The target is a VOC domain-containing protein from the Terrabacteria group.

Target sequence: MTSNHITSLHIRSVPVLDQDEALDFYTSHLGFEVRDDIDLGFMRWLTVGVPGQDTSLLLELVGGPQHDEATAAQVRELVTKGALGGLFLQSSDVHATYAALVDAGVEVTQEPVQQPYGTDFGIRDPFGNHIRIAQPNGASPQEVQEQYDSADA

Starting binder: SSKKAKELWAIVIRLAKEAGNIPLLTLAAMFDRAVMHFAYMSKKNGDGLSDDEIDEKALDALIKGLEKHNQ

Modelled complex:
């Protein structure tokens, strides 16, 4: 019964190990656009976003003075292992997206698989962050349940 | 919270407009990171900066960064 008082996700931080490499990956390979790229001295404030969407990703360099050296090293290790959270993105043409990423040499963690809700695949960004990319087929939750029930029969 | 901080925020907002109308909430996010940085450095260096001094350093960093960006 809770009213929805949160109205949007404004900025989500994504841990990266190299901001030039991150910028190239997210813009050239995933089609994000640059929103902010400002050198604040203590950090480079670098945001990207999906064209037409308000939410931005802050491509935030791991480490820096707000973490002690031991903590920064632990976070870098976790990113490299793929142990931190990931992104779930949608594509208008998942097979074209997949083919382009393979051609670019992007690490694939799962090839495209057709599911009752759509087709999805998995990759990692250059630093180890997991990204799943899906093309939904428009099915309702009820329609998806029916497909699973039929497949099990 | 200080008169100084209000003056610095006015400068930040003007520079953000010149930078292509950076949203106010984006400036707030940048400020949050700057405060985190200067609070951490104050603790690491043991220099005992007040909250107001940390805020002023954070706003100065935003101003310097935006001025450089707008060049």
């Amino acid at each position: 019964m809770t009213s929805n008082h949160i109205t949007s996700l404004h900025i989500r931080s994504v841990p990266v190990l190299d901001q030039d490499e991150a910028l190239d990956f997210y813009t050239s390979h995933l089609g994000f656009e640059v929103r902010d790229d400002i050198d604040l001295g203590f950090m480079r404030w670098l945001t990207v976003g999906v064209p037409g969407q308000d939410t931005s990703l802050l491509l935030e360099l791991v480490g820096g003075p707000q973490h002690d050296e031991a903590t920064a090293a632990q976070v870098r290790e976790l990113v490299t292992k793929g142990a931190l959270g990931g992104l779930f993105l949608q594509s208008s043409d998942v097979h074209a997206t997949y083919a382009a990423l393979v051609d670019a040499g992007v690490e694939v963690t799962q090839e495209p698989v057709q599911q009752p809700y759509g087709t999805d695949f998995g990759i990692r960004d250059p630093f180890g962050n997991h990204i799943r990319i899906a093309q939904p087929n428009g099915a309702s939750p009820q329609e998806v349940q029916e497909q699973y029930d039929s497949a099990d029969a | 919270s200080s008169k100084k901080a209000k003056e610095l925020w006015a400068i930040v907002i003007r520079l953000a407009k010149e930078a292509g109308n950076i949203p106010l909430l984006t400036l707030a996010a940048m400020f949050d990171r700057a405060v985190m940085h200067f609070a951490y450095m104050s603790k690491k260096n043991g220099d005992g900066l007040s909250d107001d001094e940390i805020d002023e350093k954070a706003l100065d960093a935003l101003i310097k960064g935006l001025e450089k960006h707008n060049q």

All structures here are computed, and the effect of each swap is inferred from the predicted interface rather than measured.

The first variant is H37N+Y40L, and the modelled interface deteriorates. In the starting design, H37 on the binder's second helix rests against the target's F42 and P65, while binder Y40 lies against target D68. Asparagine keeps F42 but gives up P65, and leucine only grazes the target's P65 and H67. Both swaps replace a ring with a smaller side chain, which plausibly leaves these target loops less well covered, though their effects can't be separated.

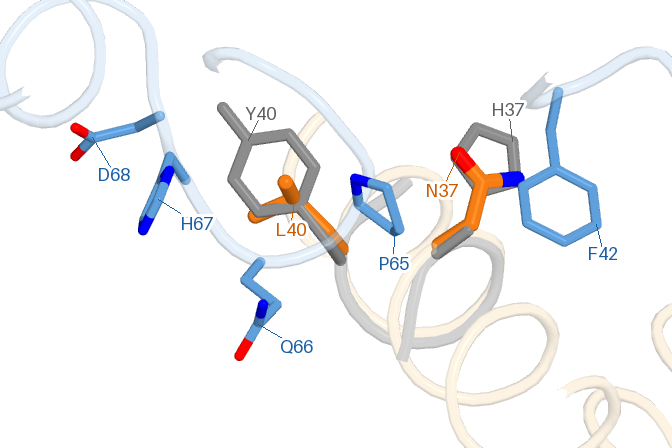
H37N+Y40L near target F42, P65, H67 and D68, with old side chains in gray, new ones in orange and target residues in blue. Dashes in these pictures mark polar contacts in a single prediction; a bond that most other predictions lack is treated as absent in the text.

A34W+L62M is predicted to be severely damaging. Binder A34 sits against target F42, and L62, on the third helix, just brushes target L40. The variant has no reliable bound arrangement, so there are no new contacts to read. A tryptophan forced into an alanine's space is the natural suspect, but L62M may contribute.

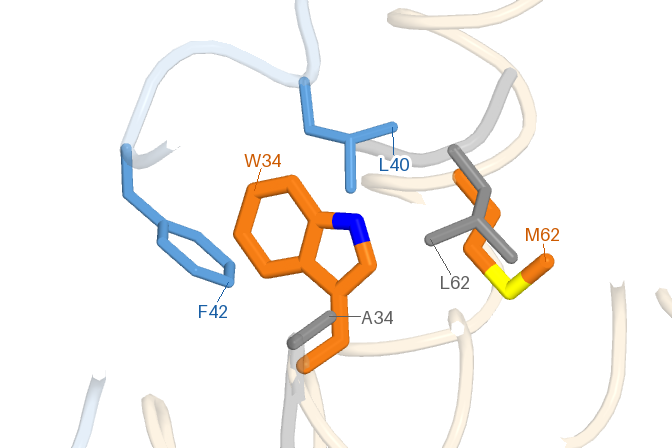
A34W+L62M with target L40 and F42.

With A29Y, the modelled interface is about as good as before. Alanine touches the target's W45, and tyrosine keeps that contact while reaching target I11. Binder L62 also settles against target L40. However, binder T26 loses its hydrogen bond to target H10 and its contact with W45, and binder R33 fits less closely against target E60. The gains and losses seem to cancel, and the starting design remains the baseline.

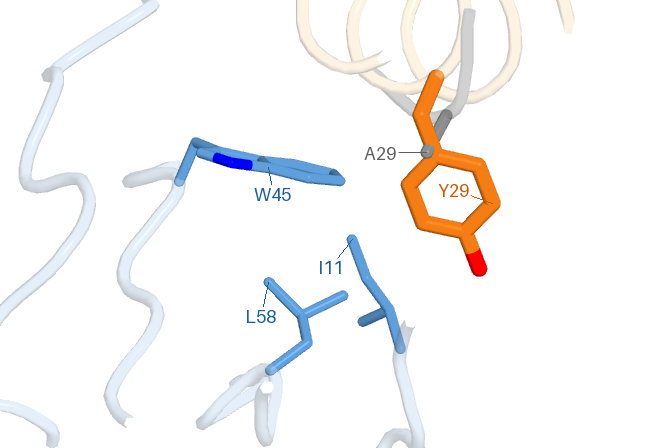
A29Y among target I11, W45 and L58.

H37F is predicted to be tolerated, without a gain that would change the baseline. Phenylalanine meets the target's F42 and P65 just as histidine does, although binder R33 again loosens against target E60. This suggests that a flat ring suits the site and that histidine's nitrogens are dispensable.

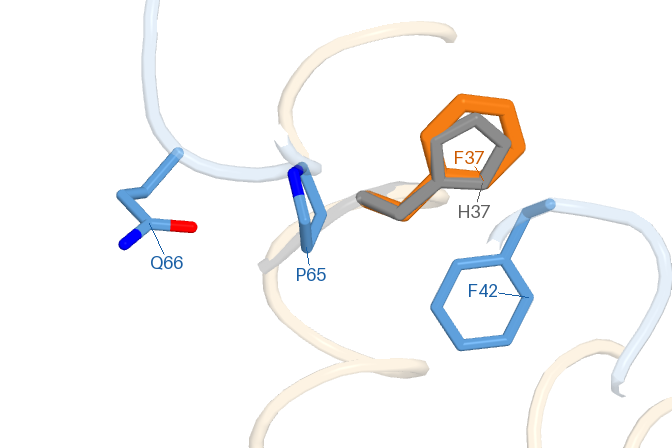
H37F beside target F42, P65 and Q66.

A29T makes little difference to predicted binding and is set aside. Like tyrosine, threonine adds target I11 to the existing W45 contact. Binder L25 moves against target H10, while binder T26 loses its hydrogen bond to that histidine. Two quite different side chains thus fit at position 29, and both trade that bond for other contacts.

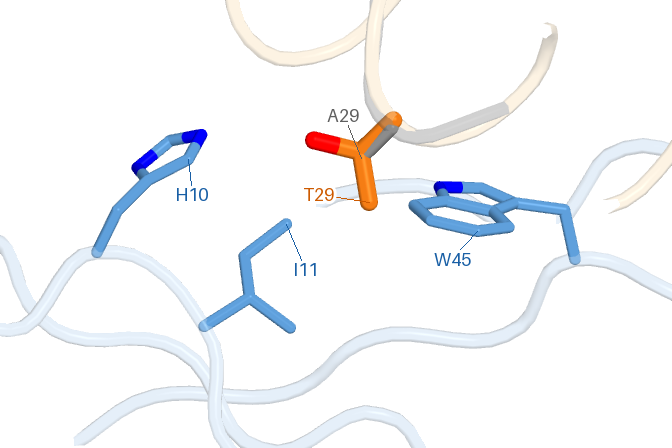
A29T with target H10, I11 and W45.

The modelled interface deteriorates sharply with T26Y. Threonine hydrogen-bonds to target H10 and touches W45, whereas tyrosine lies against the target's H10 and I11 and bonds to its S56. Binder L25 gains contact with H10, but binder M30 comes away from target I38. Losing the H10 bond is tolerated in the position 29 variants, so it is unlikely to be the whole explanation. More probably, the large ring disturbs how the helix sits on the hydrophobic surface around target I38 and W45.

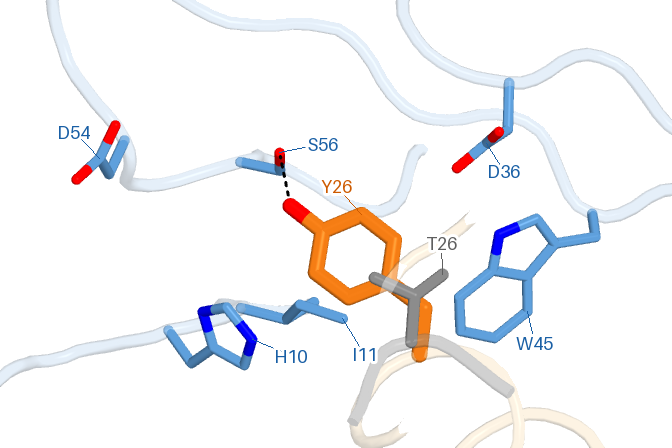
T26Y amid target H10, I11, W45 and S56.

M36Q is predicted to be neutral, so the baseline stays. Methionine and glutamine both only skim target Q66, as one might expect at a rim position with little preference. The closer contact between binder L25 and target H10 appears again, with no evident benefit.

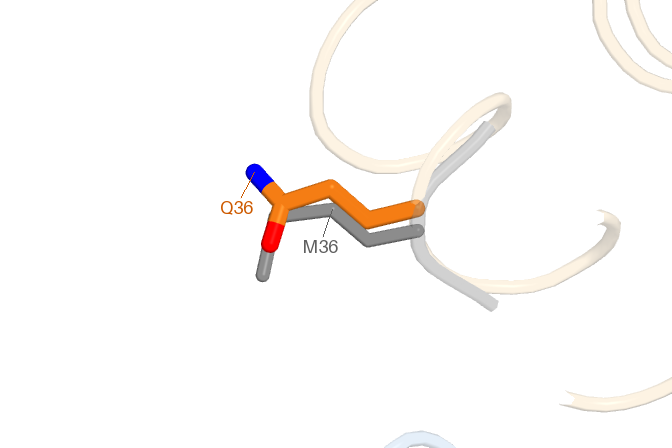
M36Q, with no target residue near enough to be drawn.

A34N is predicted to impair binding. Asparagine still touches target F42, but binder A61 no longer does, and binder R33 loosens against target E60. New contacts from binder M30 to target D36 and from R33 to target W45 don't compensate. F42 normally meets alanines from both the second and third helices, and a larger, polar side chain probably spoils that close fit.

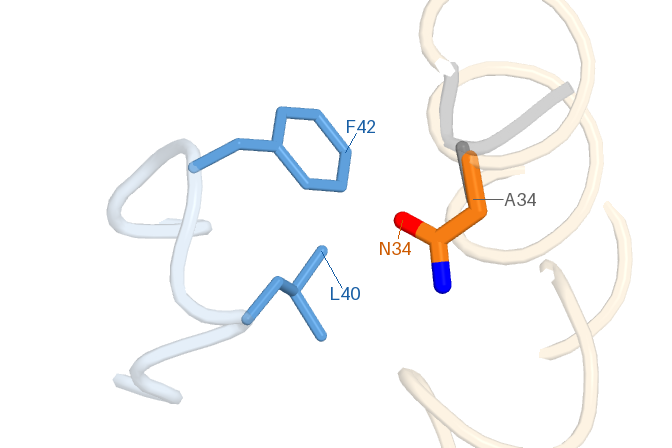
A34N next to target L40 and F42.

I22V+A34L also makes the modelled interface worse. Binder I22, in a loop, lightly touches the target's D36 and I38, and valine retains only the D36 contact. Leucine at 34 reaches target L40 as well as F42, yet binder A61 again loses F42 and binder R33 loosens against target E60. I22V can't be excluded as a cause, but the resemblance to A34N suggests that size is a problem at 34 even when the side chain is hydrophobic.

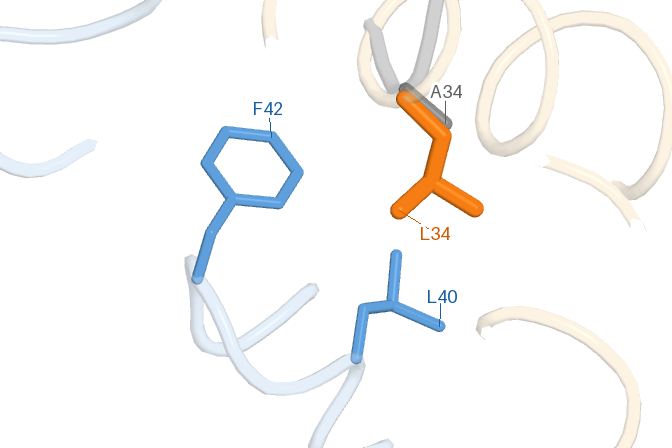
A34L, one of the variant's two swaps, with target L40 and F42.

For R33Q+S42D, the prediction is impaired binding. Binder R33 lies against target M43 and forms a salt bridge with target E60. Glutamine keeps M43 and touches target P65, but being shorter and uncharged, it cannot replace the bridge. Binder L25 also gains contact with target H10. Since binder position 42 has no stable target contact as either serine or aspartate, the lost charge pair is the likelier cause.

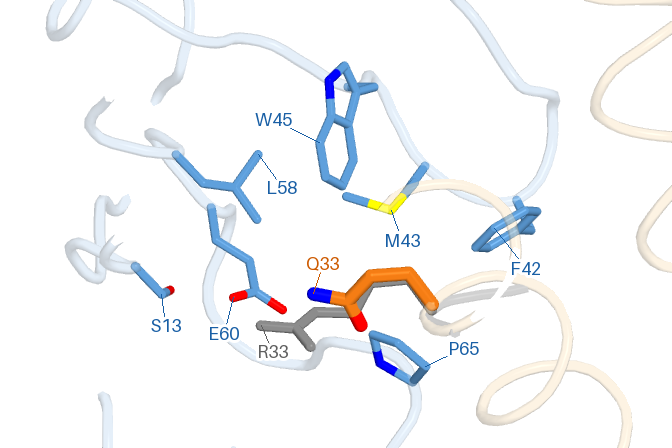
R33Q with the surrounding target residues, including M43, E60 and P65.

F38Y leaves the modelled interface essentially unchanged and isn't kept. Either ring makes only glancing contact with target F42, so the added hydroxyl apparently has little to gain or disrupt.

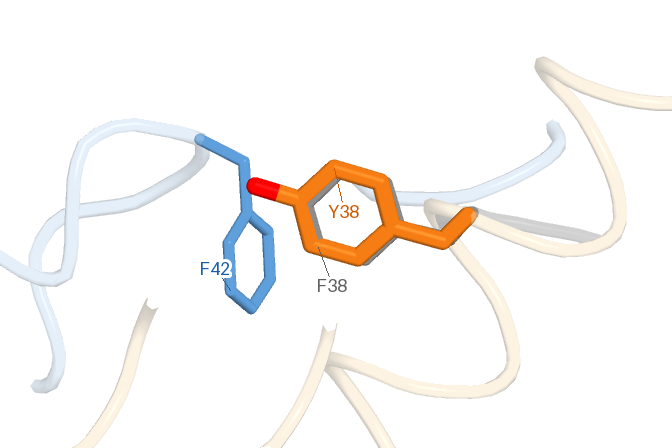
F38Y near target F42.

L25A is predicted to be advantageous, and it becomes the new baseline. Leucine only brushes target H10 in the starting design, whereas alanine sits snugly against it. A shorter side chain may let the helix itself approach the histidine. Leucine makes that contact in several earlier variants without an improvement, so the manner of the fit probably matters more than simply touching H10.

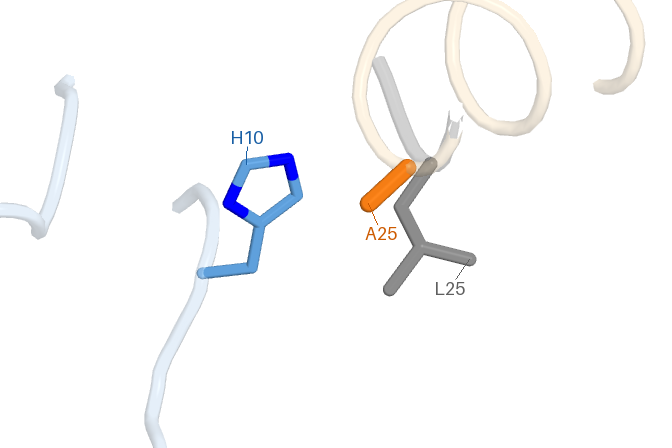
L25A beside target H10.

On this new baseline, M30W is predicted to impair binding severely. Tryptophan touches the same target residues as methionine, namely I38, L40 and W45. The losses appear a helical turn away, where binder A25 leaves target H10 and binder T26 loses its hydrogen bonds to it, including the one involving backbone. Flexible methionine can mould itself to this patch, while a bulky, rigid indole probably props the helix away from the target.

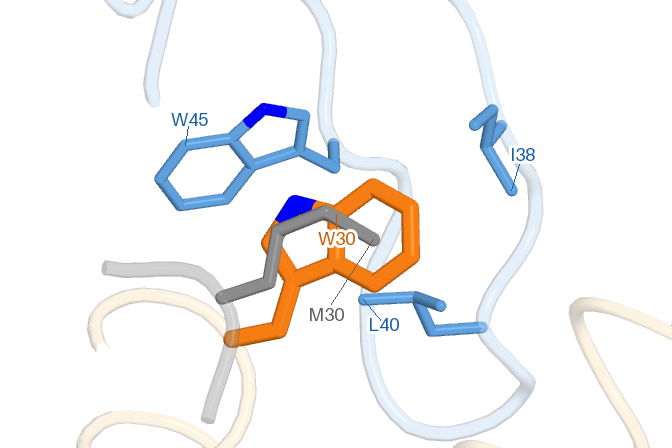
M30W against target I38, L40 and W45.

The modelled interface improves with A28I+M36Q, and both swaps join L25A in the baseline. The contacts don't explain the gain. Binder position 28 has no stable target contact before or after, and position 36 skims the target's P65 and Q66 either way. M36Q alone is neutral in the starting design, which hints at A28I, perhaps through the binder's own packing, but that swap is never tested alone.

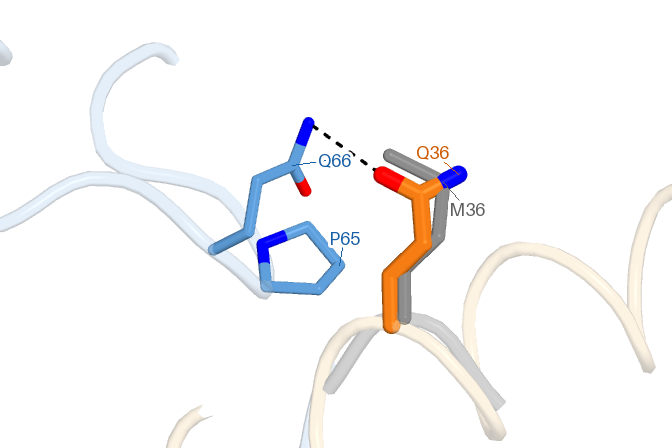
M36Q, one of the variant's two swaps, near target P65 and Q66.

D47E has no appreciable effect on predicted binding and is not carried forward. It preserves the charge at a binder loop position where neither side chain makes lasting contact with the target.

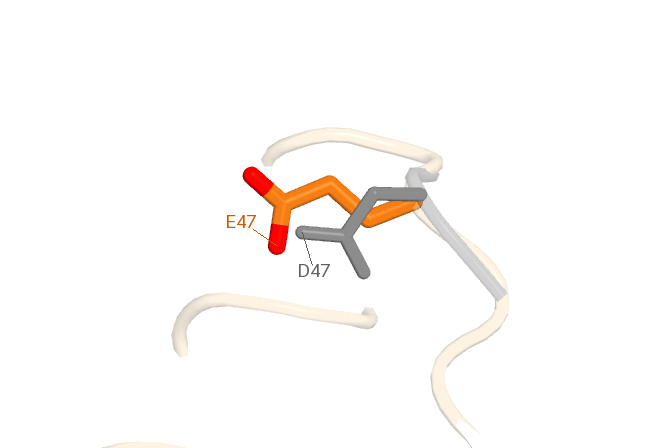
D47E, with no target residue within drawing range.

A29I+G65K is predicted to be highly damaging. In the baseline, binder A29 touches target W45, and binder G65 on the third helix lies just against the target's I38, D39 and L40. The variant yields no trustworthy model of the complex. Because position 29 accepts tyrosine and threonine in the starting design, a lysine crowding the space left by glycine is the more plausible cause, although isoleucine isn't cleared.

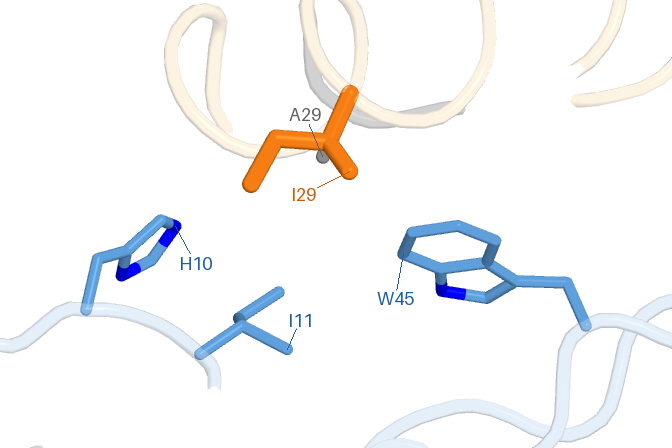
A29I, one of the variant's two swaps, with target H10, I11 and W45.

With R33E+A34E, the modelled interface deteriorates greatly. In the baseline, binder R33 contacts the target's F42, M43 and P65 and pairs with its E60. Glutamate touches target M43 and W45 but puts a negative charge beside E60, turning attraction into likely repulsion. The glutamate at 34 still meets target F42, while binder A61 loses it, as with asparagine and leucine. Binder H37 also leaves target P65, and binder Y40 leaves target D68. Either swap could do harm, and their shares are unknown.

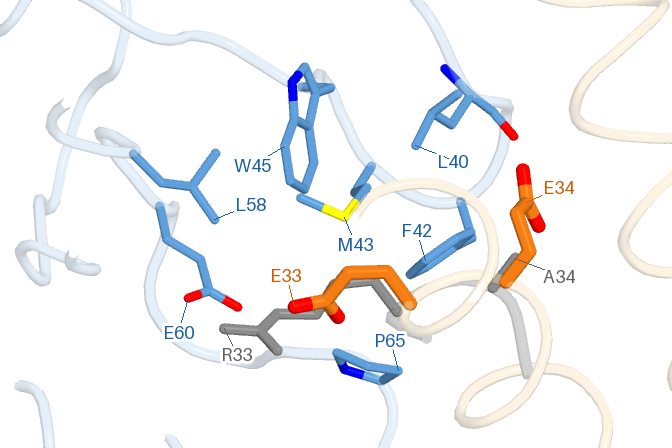
R33E+A34E among target F42, M43, W45, E60 and P65.

The best design overall is L25A+A28I+M36Q. Its interface is modelled with confidence, and it is predicted to bind far better than the starting design.

Final binder: SSKKAKELWAIVIRLAKEAGNIPLATLIAMFDRAVQHFAYMSKKNGDGLSDDEIDEKALDALIKGLEKHNQ

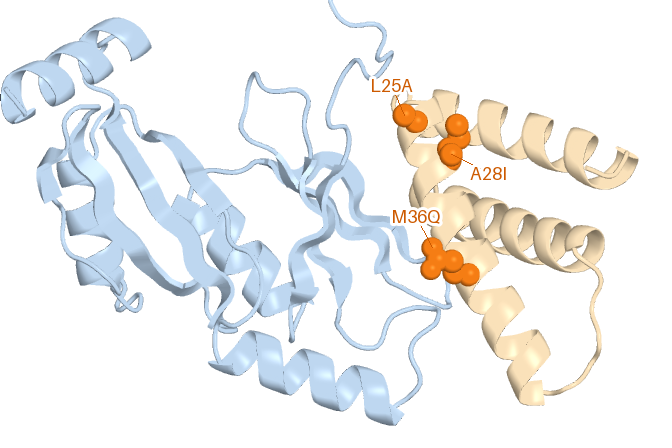
The final complex, with the target in pale blue, the binder in pale orange and side chains that differ from the start as orange spheres.

For this target, the predictions favor a helix that lies close along the surface from H10 to the loop around P65. At the H10 end, they favor small binder side chains, with alanine at 25 and a hydrogen-bonding threonine at 26. Binder position 29 is more permissive, though extra bulk brings no gain. The target's hydrophobic I38, L40 and W45 suit a flexible methionine at binder position 30, and its E60 suits a long, positive arginine at 33.

Around target F42, the models favor alanine at binder position 34, leaving room for A61, and a ring at 37 that also reaches target P65. Binder Y40 covers the target's Q66 and D68. On the third helix, K68 pairs with target D39 and H69 touches target I38, though neither is varied here. I28 and Q36 are worth keeping together, even with their benefit unexplained. The predictions argue against large aromatics at binder positions 26 and 30, larger side chains at 34 and, less certainly, removing or reversing the charge at 33 or putting a long side chain in place of G65.